Scientist: The target is an SCP domain-containing protein from oysters (Ostreidae), or possibly one domain of it: MGKMLAWIILFVVGCCAEYQDADGFLKAHNIIRRFEYAANMKEMKWDEDLASLAEGWAKACVRGHNQNRETREFKKVGENIYRNTRRKSGFDAVVSWFKEKSSYNLMEGSCSGVCGHYTQVVWADSEYLGCAVAFCPKFFRGRGGYNYVCNYGPRGNWRGKKPYVPGISCSSCPLGYGCPRGVCAKES

The starting design is a 66-residue minibinder: MTKKEKEEEVEILIKLIQIMKKHGLEGDADRILDFLKSENISFSPEDIKILPDGNIKIGDKIIKLN

Backbone model:
């Protein structure tokens, strides 16, 4: 449940059952995933445990990946990190990862540079997302900056595996999935 | 979707097209352009137009793609 009706939002001031994509992380992922020529791409849903994990790591203001990435549901969690001295939107962070596609050859499963951020964004089996941004006062040689972390469940980027099966959208959705928004999803 | 939410999605898609063209991802950009063209048929023609020069018009705003 990633949207709120106006009266539901007002009613649930003390309840955190609904997700709001204020920074555009989830929307950006799903738009990009929708338009990837991918037969089996799943729509991502927001996951509060992944978001809490991402928030903790973003606030730690440490360069590098979280070495203790797990939640109750996901024992292996994927991770993308973006840093900037200026405050950018979550959309801008996701686009910075997506740009690596220009170095990636899906048919060969090869990369002419760095592609791991892109492949995680479009990892078909990664169905859950949680992200956060934190200000880090001494992140850039003593200057402040913003630390963007997204965590993914199930994780992507398994060695020797490709992110998705190329083909017409939703032509190879998993059993029990439909195609309500151009990506494989279970509708309630 | 509200009219505002739809306009926001279109702006995101246009920005993606610009980035894709800048990075040599013409096939990916064309798929999004084809979607925008089909959505323009589903909505008012005055809201979104793909111009003969390949640029996109939304209301009075022109988005340069080339």
């Amino acid at each position: 449940m990633g949207k709120m009706l106006a009266w539901i939002i007002l009613f649930v001031v003390g309840c955190c059952a609904e997700y709001q994509d204020a920074d555009g992380f989830l929307k950006a992922h799903n738009i990009i995933r929708r338009f990837e020529y991918a037969a089996n791409m799943k729509e991502m849903k927001w996951d509060e445990d992944l978001a809490s994990l991402a928030e903790g790591w973003a606030k730690a203001c440490v360069r590098g990946h979280n070495q203790n990435r797990e939640t109750r549901e996901f024992k292996k969690v994927g991770e993308n990190i973006y840093r900037n001295t200026r405050r950018k939107s979550g959309f801008d962070a996701v686009v910075s990862w997506f740009k690596e596609k220009s170095s990636y050859n899906l048919m060969e499963g090869s990369c002419s540079g760095v592609c791991g951020h892109y492949t995680q964004v479009v990892w078909a089996d990664s169905e859950y997302l949680g992200c956060a941004v934190a200000f880090c006062p001494k992140f850039f040689r003593g200057r402040g900056g913003y630390n963007y972390v997204c965590n993914y469940g199930p994780r992507g980027n398994w060695r020797g595996k490709k992110p998705y099966v190329p083909g017409i959208s939703c032509s190879s959705c998993p059993l029990g999935y439909g195609c309500p928004r151009g990506v494989c999803a279970k509708e309630s | 979707m509200t009219k505002k939410e739809k306009e926001e999605e279109v702006e995101i898609l246009i920005k993606l097209i610009q980035i894709m063209k800048k990075h040599g991802l013409e096939g990916d950009a064309d798929r999004i352009l084809d979607f925008l063209k089909s959505e323009n048929i589903s909505f008012s023609p005055e809201d979104i137009k793909i111009l003969p020069d390949g640029n996109i018009k939304i209301g009075d705003k022109i988005i340069k793609l080339n």

Where do they meet?

Colleague: On a largely helical surface. The target offers hydrophobic Ile31, Ile32, Phe35, Phe91, Val95 and Phe98, with charged Lys27, Arg34, Asp92, Lys99 and Lys101 around them. The binder presents its first two helices and the loop between them. These structures and binding outcomes, however believable, are computed rather than measured.

Scientist: What does the swap L25R do?

Colleague: It comes out far behind in the prediction. The binder's loop residue Leu25 rests against the target's Phe98, Lys101 and Ser102, and with arginine no reliable pose emerges. A positive charge probably suits neither the aromatic ring nor the neighbouring lysine.

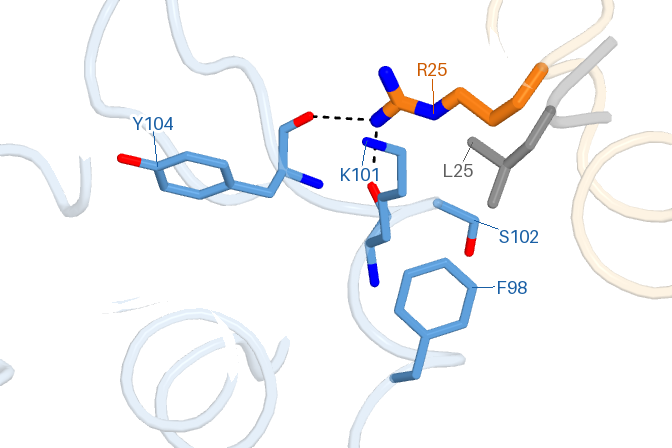
L25R, with the old side chain gray, the new one orange, and target residues Phe98, Lys101 and Ser102 blue. Dashes in these pictures mark polar contacts in a single prediction; the text follows the consensus of the predictions, so the two can differ.

Scientist: And L13M + L16V, in the first helix?

Colleague: That mutant comes out ahead in the prediction and becomes the working design. Met13 keeps leucine's contacts with the target's Ile31 and Phe35 and adds Arg34. Val16 stays on target Phe91 but trades Ile32 for Ile31. Binder Ile19 gains Phe91 and Asp92, and Met20 gains Ile32, although Glu8 and Lys15 lose their salt bridges. The helix may settle more snugly, but neither swap can take the credit alone.

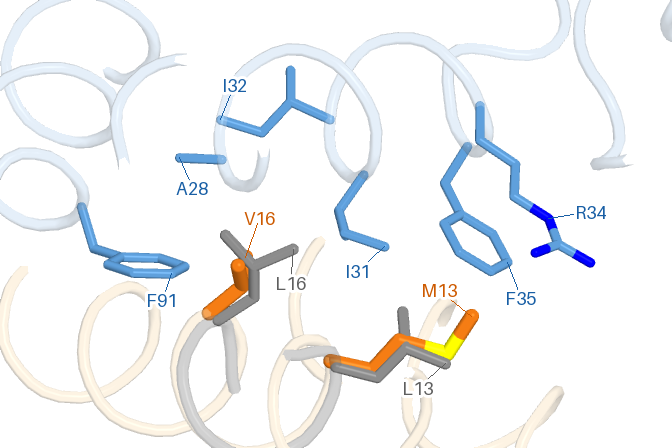
L13M + L16V near target Ile31, Ile32, Arg34, Phe35 and Phe91, with the old binder laid onto the new pose.

Scientist: How does K15F + F35T compare with that?

Colleague: The prediction puts it far behind, with no dependable pose. Binder Lys15 normally lies against target Phe91, and binder Phe35, in the second helix, against the target's Arg34 and Phe35. Threonine offers much less surface than a ring, though either swap could be responsible.

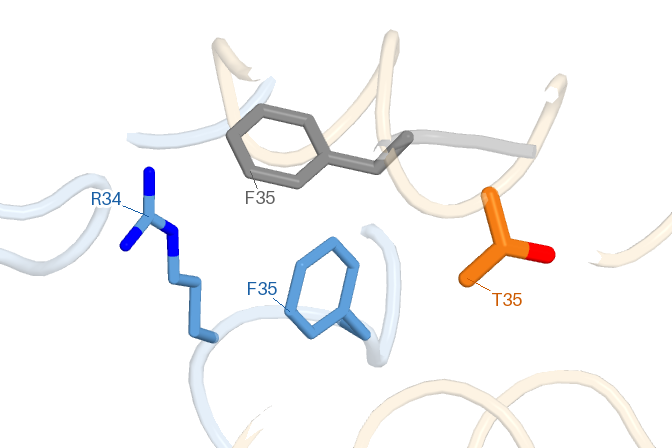
F35T laid onto the earlier pose, beside target Arg34 and Phe35.

Scientist: What about K15E + F35L at the same positions?

Colleague: Also far behind in the prediction. Glu15 still touches target Phe91. Leu35 keeps target Phe35 but leaves Arg34, which forms a salt bridge with binder Glu39. Losing the flat ring may hurt, but the charge reversal could matter too.

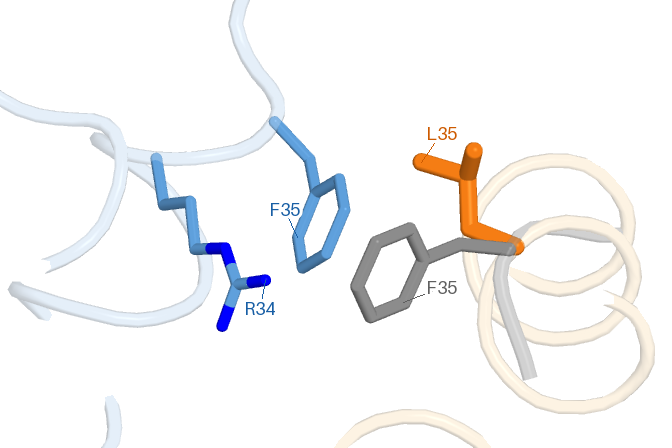
F35L beside target Arg34 and Phe35.

Scientist: How does M13Y + L25D fare?

Colleague: It falls far behind in the prediction and cannot be placed with confidence. Tyrosine may crowd the space Met13 fills among the target's Ile31, Arg34 and Phe35, while aspartate puts a charge where Leu25 covers target Phe98. Either could explain it.

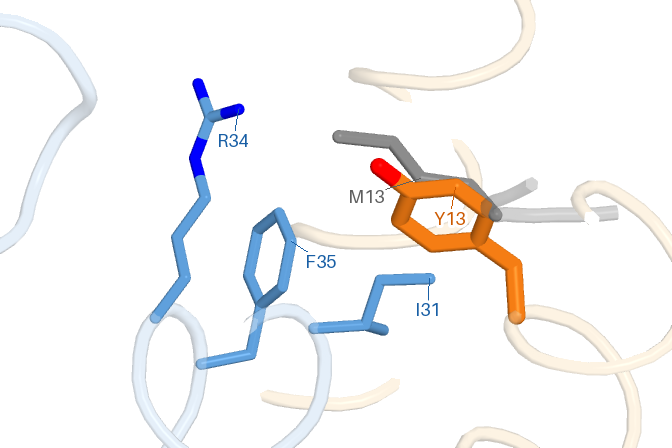
M13Y among target Ile31, Arg34 and Phe35.

Scientist: What happens with I19S?

Colleague: It comes out about level, so the working design stays. Binder Ile19 touches the target's Phe91, Asp92 and Val95. Serine gives up Phe91, keeps Val95 and hydrogen-bonds to Asp92, which plausibly makes up for the lost packing.

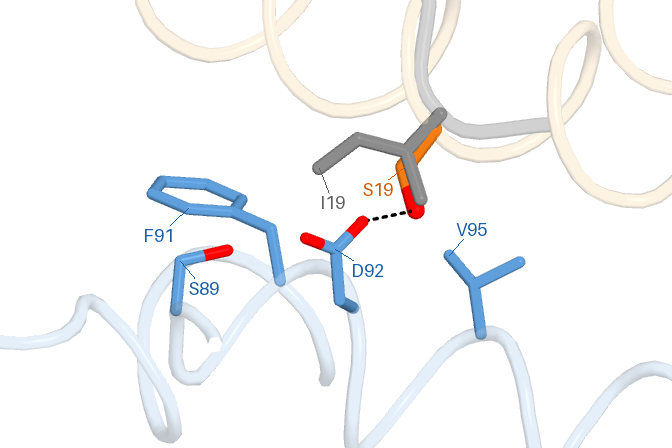
I19S near target Phe91, Asp92 and Val95.

Scientist: And H23L, toward the end of that helix?

Colleague: This mutant comes out behind in the prediction. Binder His23 lies on target Val95, whereas leucine meets Lys99. Binder Glu8 regains its salt bridge to Lys27, but Val16 leaves Ile31 and Met20 leaves Ile32. That suggests the helix sits less well on the hydrophobic patch.

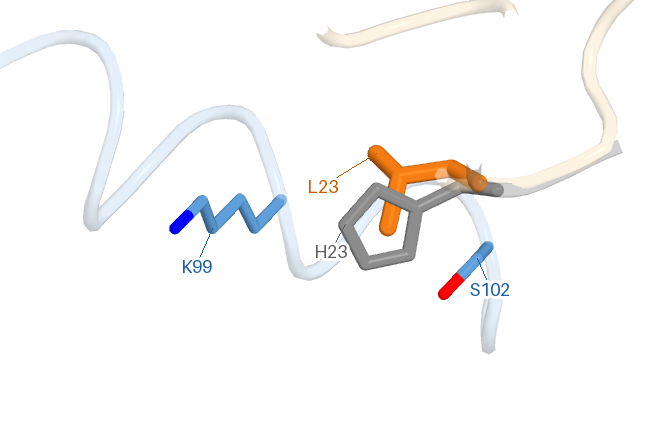
H23L near target Lys99 and Ser102, with the old binder laid onto the new pose.

Scientist: What comes of M13N + R31K?

Colleague: It lands far behind in the prediction, without a trustworthy pose. Asparagine is short and polar for Met13's greasy surroundings. Binder Arg31 hydrogen-bonds to the backbone of target Phe35 and leans on Tyr37, which lysine may not reproduce. The effects can't be separated.

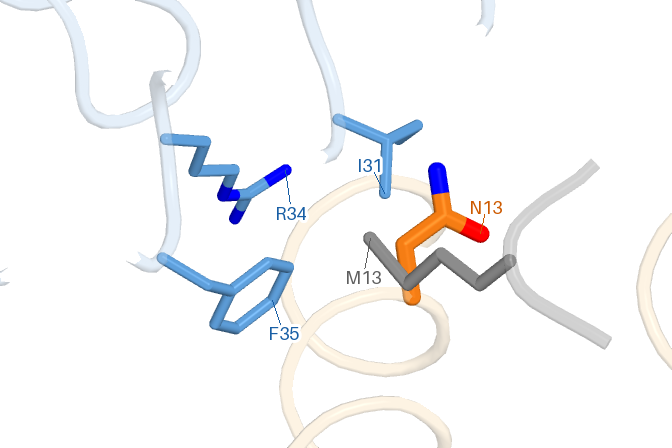
M13N laid onto the earlier pose, among target Ile31, Arg34 and Phe35.

Scientist: Suppose the swaps are E8S + E9W?

Colleague: Then the mutant comes out far behind in the prediction. Binder position 8 has no lasting contact before or after. Trp9 lies against the target's Ile31 and Arg181, but Glu9's salt bridge to Arg34 is gone. That loss is the likelier cause, though it isn't isolated.

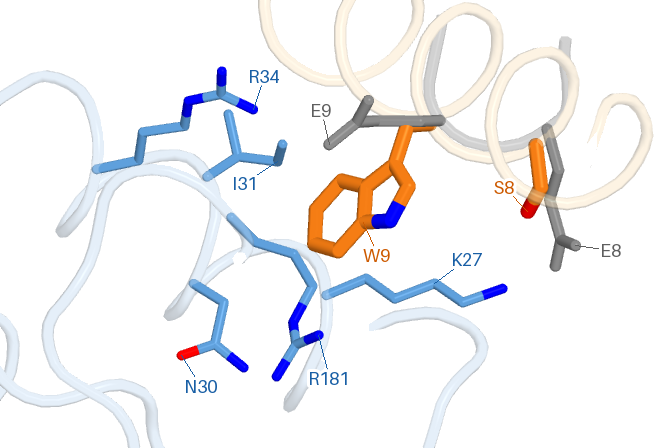
E8S + E9W near target Lys27, Ile31, Arg34 and Arg181.

Scientist: What does K15F do by itself?

Colleague: In the prediction it trails far behind. Phenylalanine touches target Phe91 just as lysine does, so the contacts don't explain the drop.

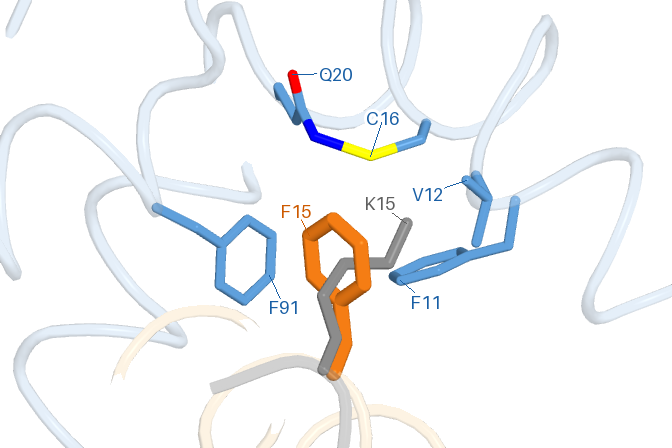
K15F with target Phe11, Val12, Cys16, Gln20 and Phe91, the old binder laid onto the new pose.

Scientist: And I12A?

Colleague: It comes out ahead in the prediction and is carried forward, joining Met13 and Val16 in the working design. Binder Ile12 touches the target's Lys27, Ile31 and Phe91, and alanine gives up only Ile31. Binder Val16 now reaches target Ala28, although Met20 and His23 leave Val95. A smaller side chain probably lets this stretch of helix approach more closely.

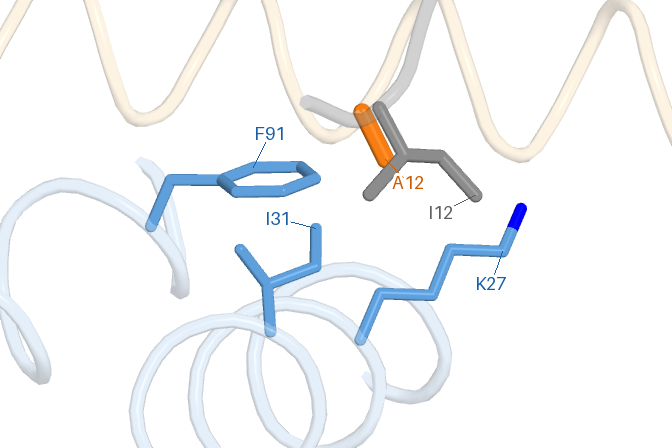
I12A among target Lys27, Ile31 and Phe91.

Scientist: How does L25P do on that background?

Colleague: The prediction leaves it far behind, with no convincing pose. Binder Leu25 lies against the target's Phe98 and Lys99. Proline has less reach and constrains the backbone, so it may both uncover the ring and distort the loop.

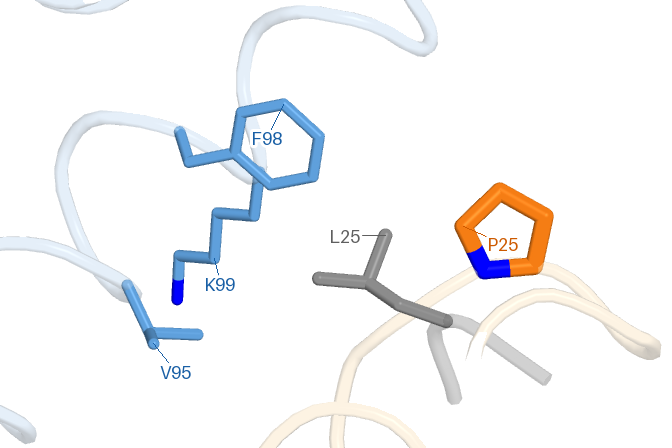
L25P laid onto the earlier pose, near target Val95, Phe98 and Lys99.

Scientist: What about E9K + A12V?

Colleague: That pair comes out far behind in the prediction. Lys9 loses the salt bridge to target Arg34 and only grazes Arg181, bringing positive charge toward arginines. Val12 restores contact with target Ile31, but binder Val16 leaves Ala28. Both changes could contribute.

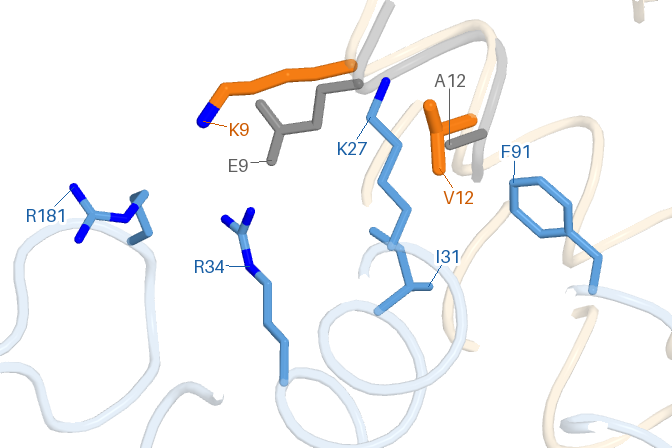
E9K + A12V near target Lys27, Ile31, Arg34, Phe91 and Arg181.

Scientist: And F35H?

Colleague: About even in the prediction, so it isn't adopted. Histidine still lies against the target's Phe35, and it hydrogen-bonds to Arg34 where phenylalanine simply rests on it. A flat ring may be what matters here, since the threonine and leucine mutants lack one, though both carry another swap.

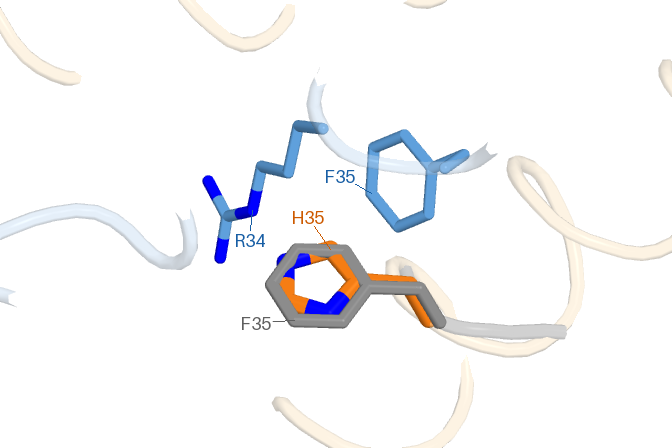
F35H beside target Arg34 and Phe35.

Scientist: What does K15F + I48A give?

Colleague: The prediction shows little change, and the working design stands. Phe15 touches target Phe91 as lysine does, and binder position 48, in a strand, makes no steady target contact either way. This contrasts with K15F alone, but Ala12 is now present as well as Ala48, and the contacts don't reveal which matters.

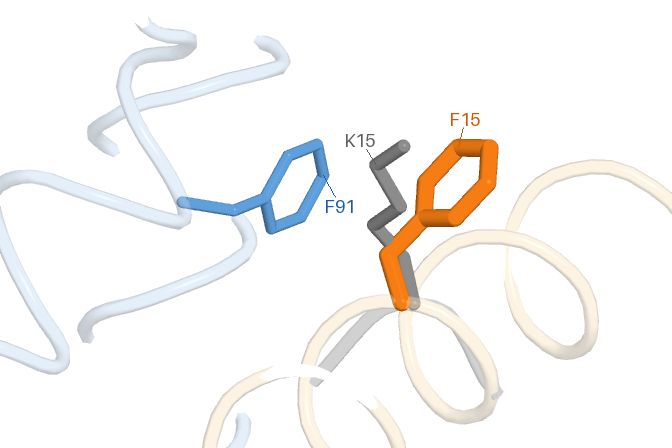
K15F beside target Phe91.

Scientist: How about M20A + R31F?

Colleague: It comes out far behind in the prediction. Binder Met20 spans the target's Ile32 and Phe98, while alanine scarcely reaches Phe98. Phe31 touches target Phe35 but loses arginine's backbone hydrogen bond and its contact with Tyr37. The binder shifts, with Val16 leaving Ala28 and Ile19 leaving Phe91 and Asp92. Either swap may remove an anchor.

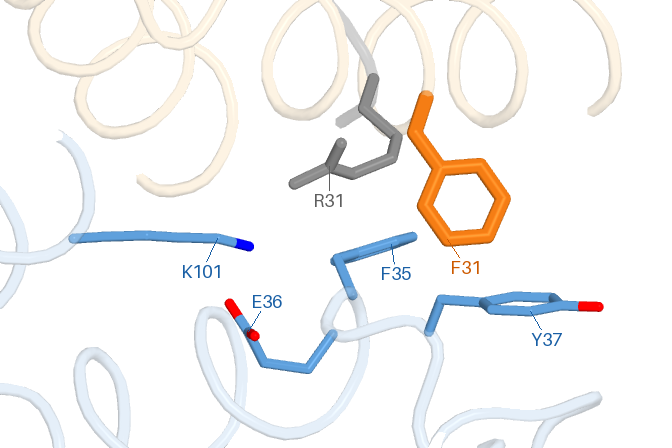
R31F near target Phe35, Glu36, Tyr37 and Lys101.

Scientist: What is the effect of A12L?

Colleague: This mutant ends up far behind in the prediction. Leucine touches the target's Lys27 and Phe91, as alanine does, but binder Val16 again loses Ala28. That contact is missing with isoleucine, valine and leucine alike, suggesting that bulk here props the helix away.

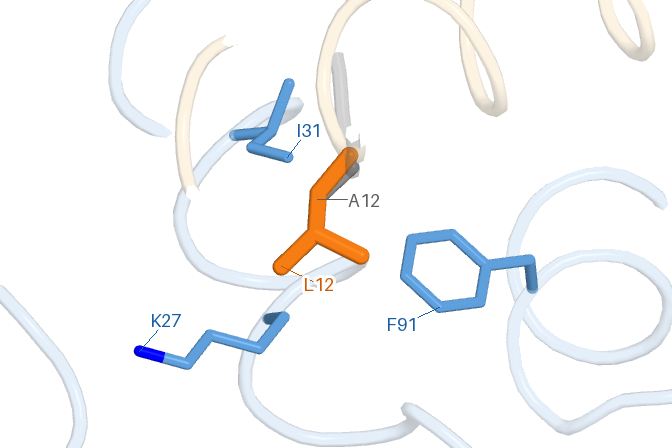
A12L among target Lys27, Ile31 and Phe91.

Scientist: And D28E, in the second helix?

Colleague: It comes out roughly level and isn't kept. Binder Asp28 touches target Phe98 and forms a salt bridge with Lys101, but sits near the like-charged Glu36. Glutamate keeps only the Phe98 contact, so losing the attraction and the repulsion may cancel out.

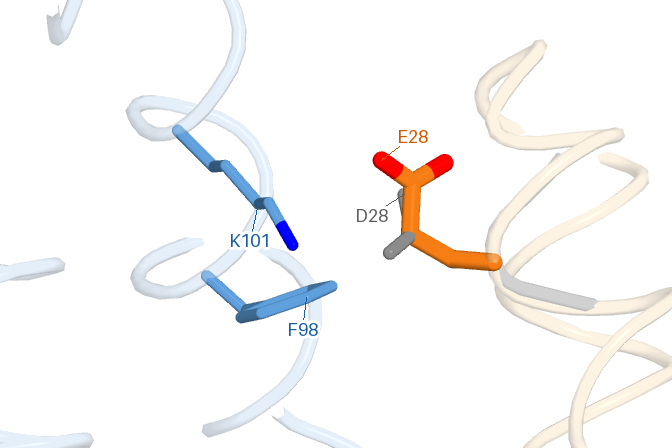
D28E near target Phe98 and Lys101.

Scientist: Which design is best overall?

Colleague: The one with I12A + L13M + L16V, which comes out far ahead of the start in the prediction, with a confidently modelled interface: MTKKEKEEEVEAMIKVIQIMKKHGLEGDADRILDFLKSENISFSPEDIKILPDGNIKIGDKIIKLN

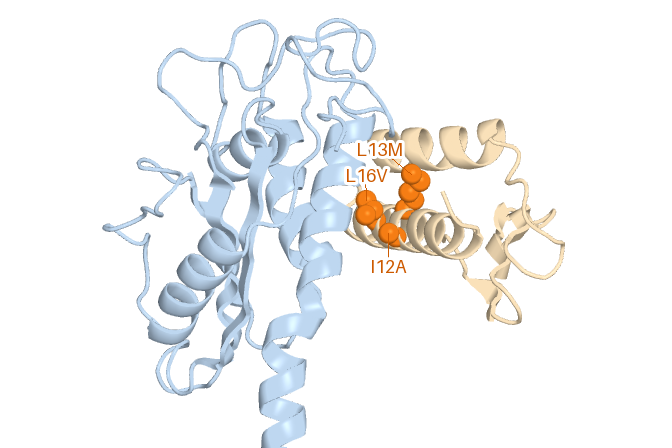
The final complex, with the target pale blue, the binder pale orange, and side chains that differ from the start as orange spheres.

Scientist: So what does this target want from a binder?

Colleague: The predictions favor a first helix lying close against its hydrophobic surface. That means a small alanine at binder position 12, facing target Lys27 and Phe91, and leucine at 25, covering target Phe98. Met13 and Val16 are favored as a pair around target Ile31, and His23 is preferred to leucine.

On evidence from paired swaps only, they also favor keeping binder Glu9 opposite Arg34, Met20 across Ile32 and Phe98, and Arg31 at the backbone of target Phe35. A ring, phenylalanine or histidine, suits binder position 35. Position 19 tolerates serine and position 28 glutamate, while lysine is the safer choice at 15. The predictions argue against bulk at 12, arginine or proline at 25 and, less certainly, giving up the negative charge at 9 or putting tyrosine or asparagine at 13.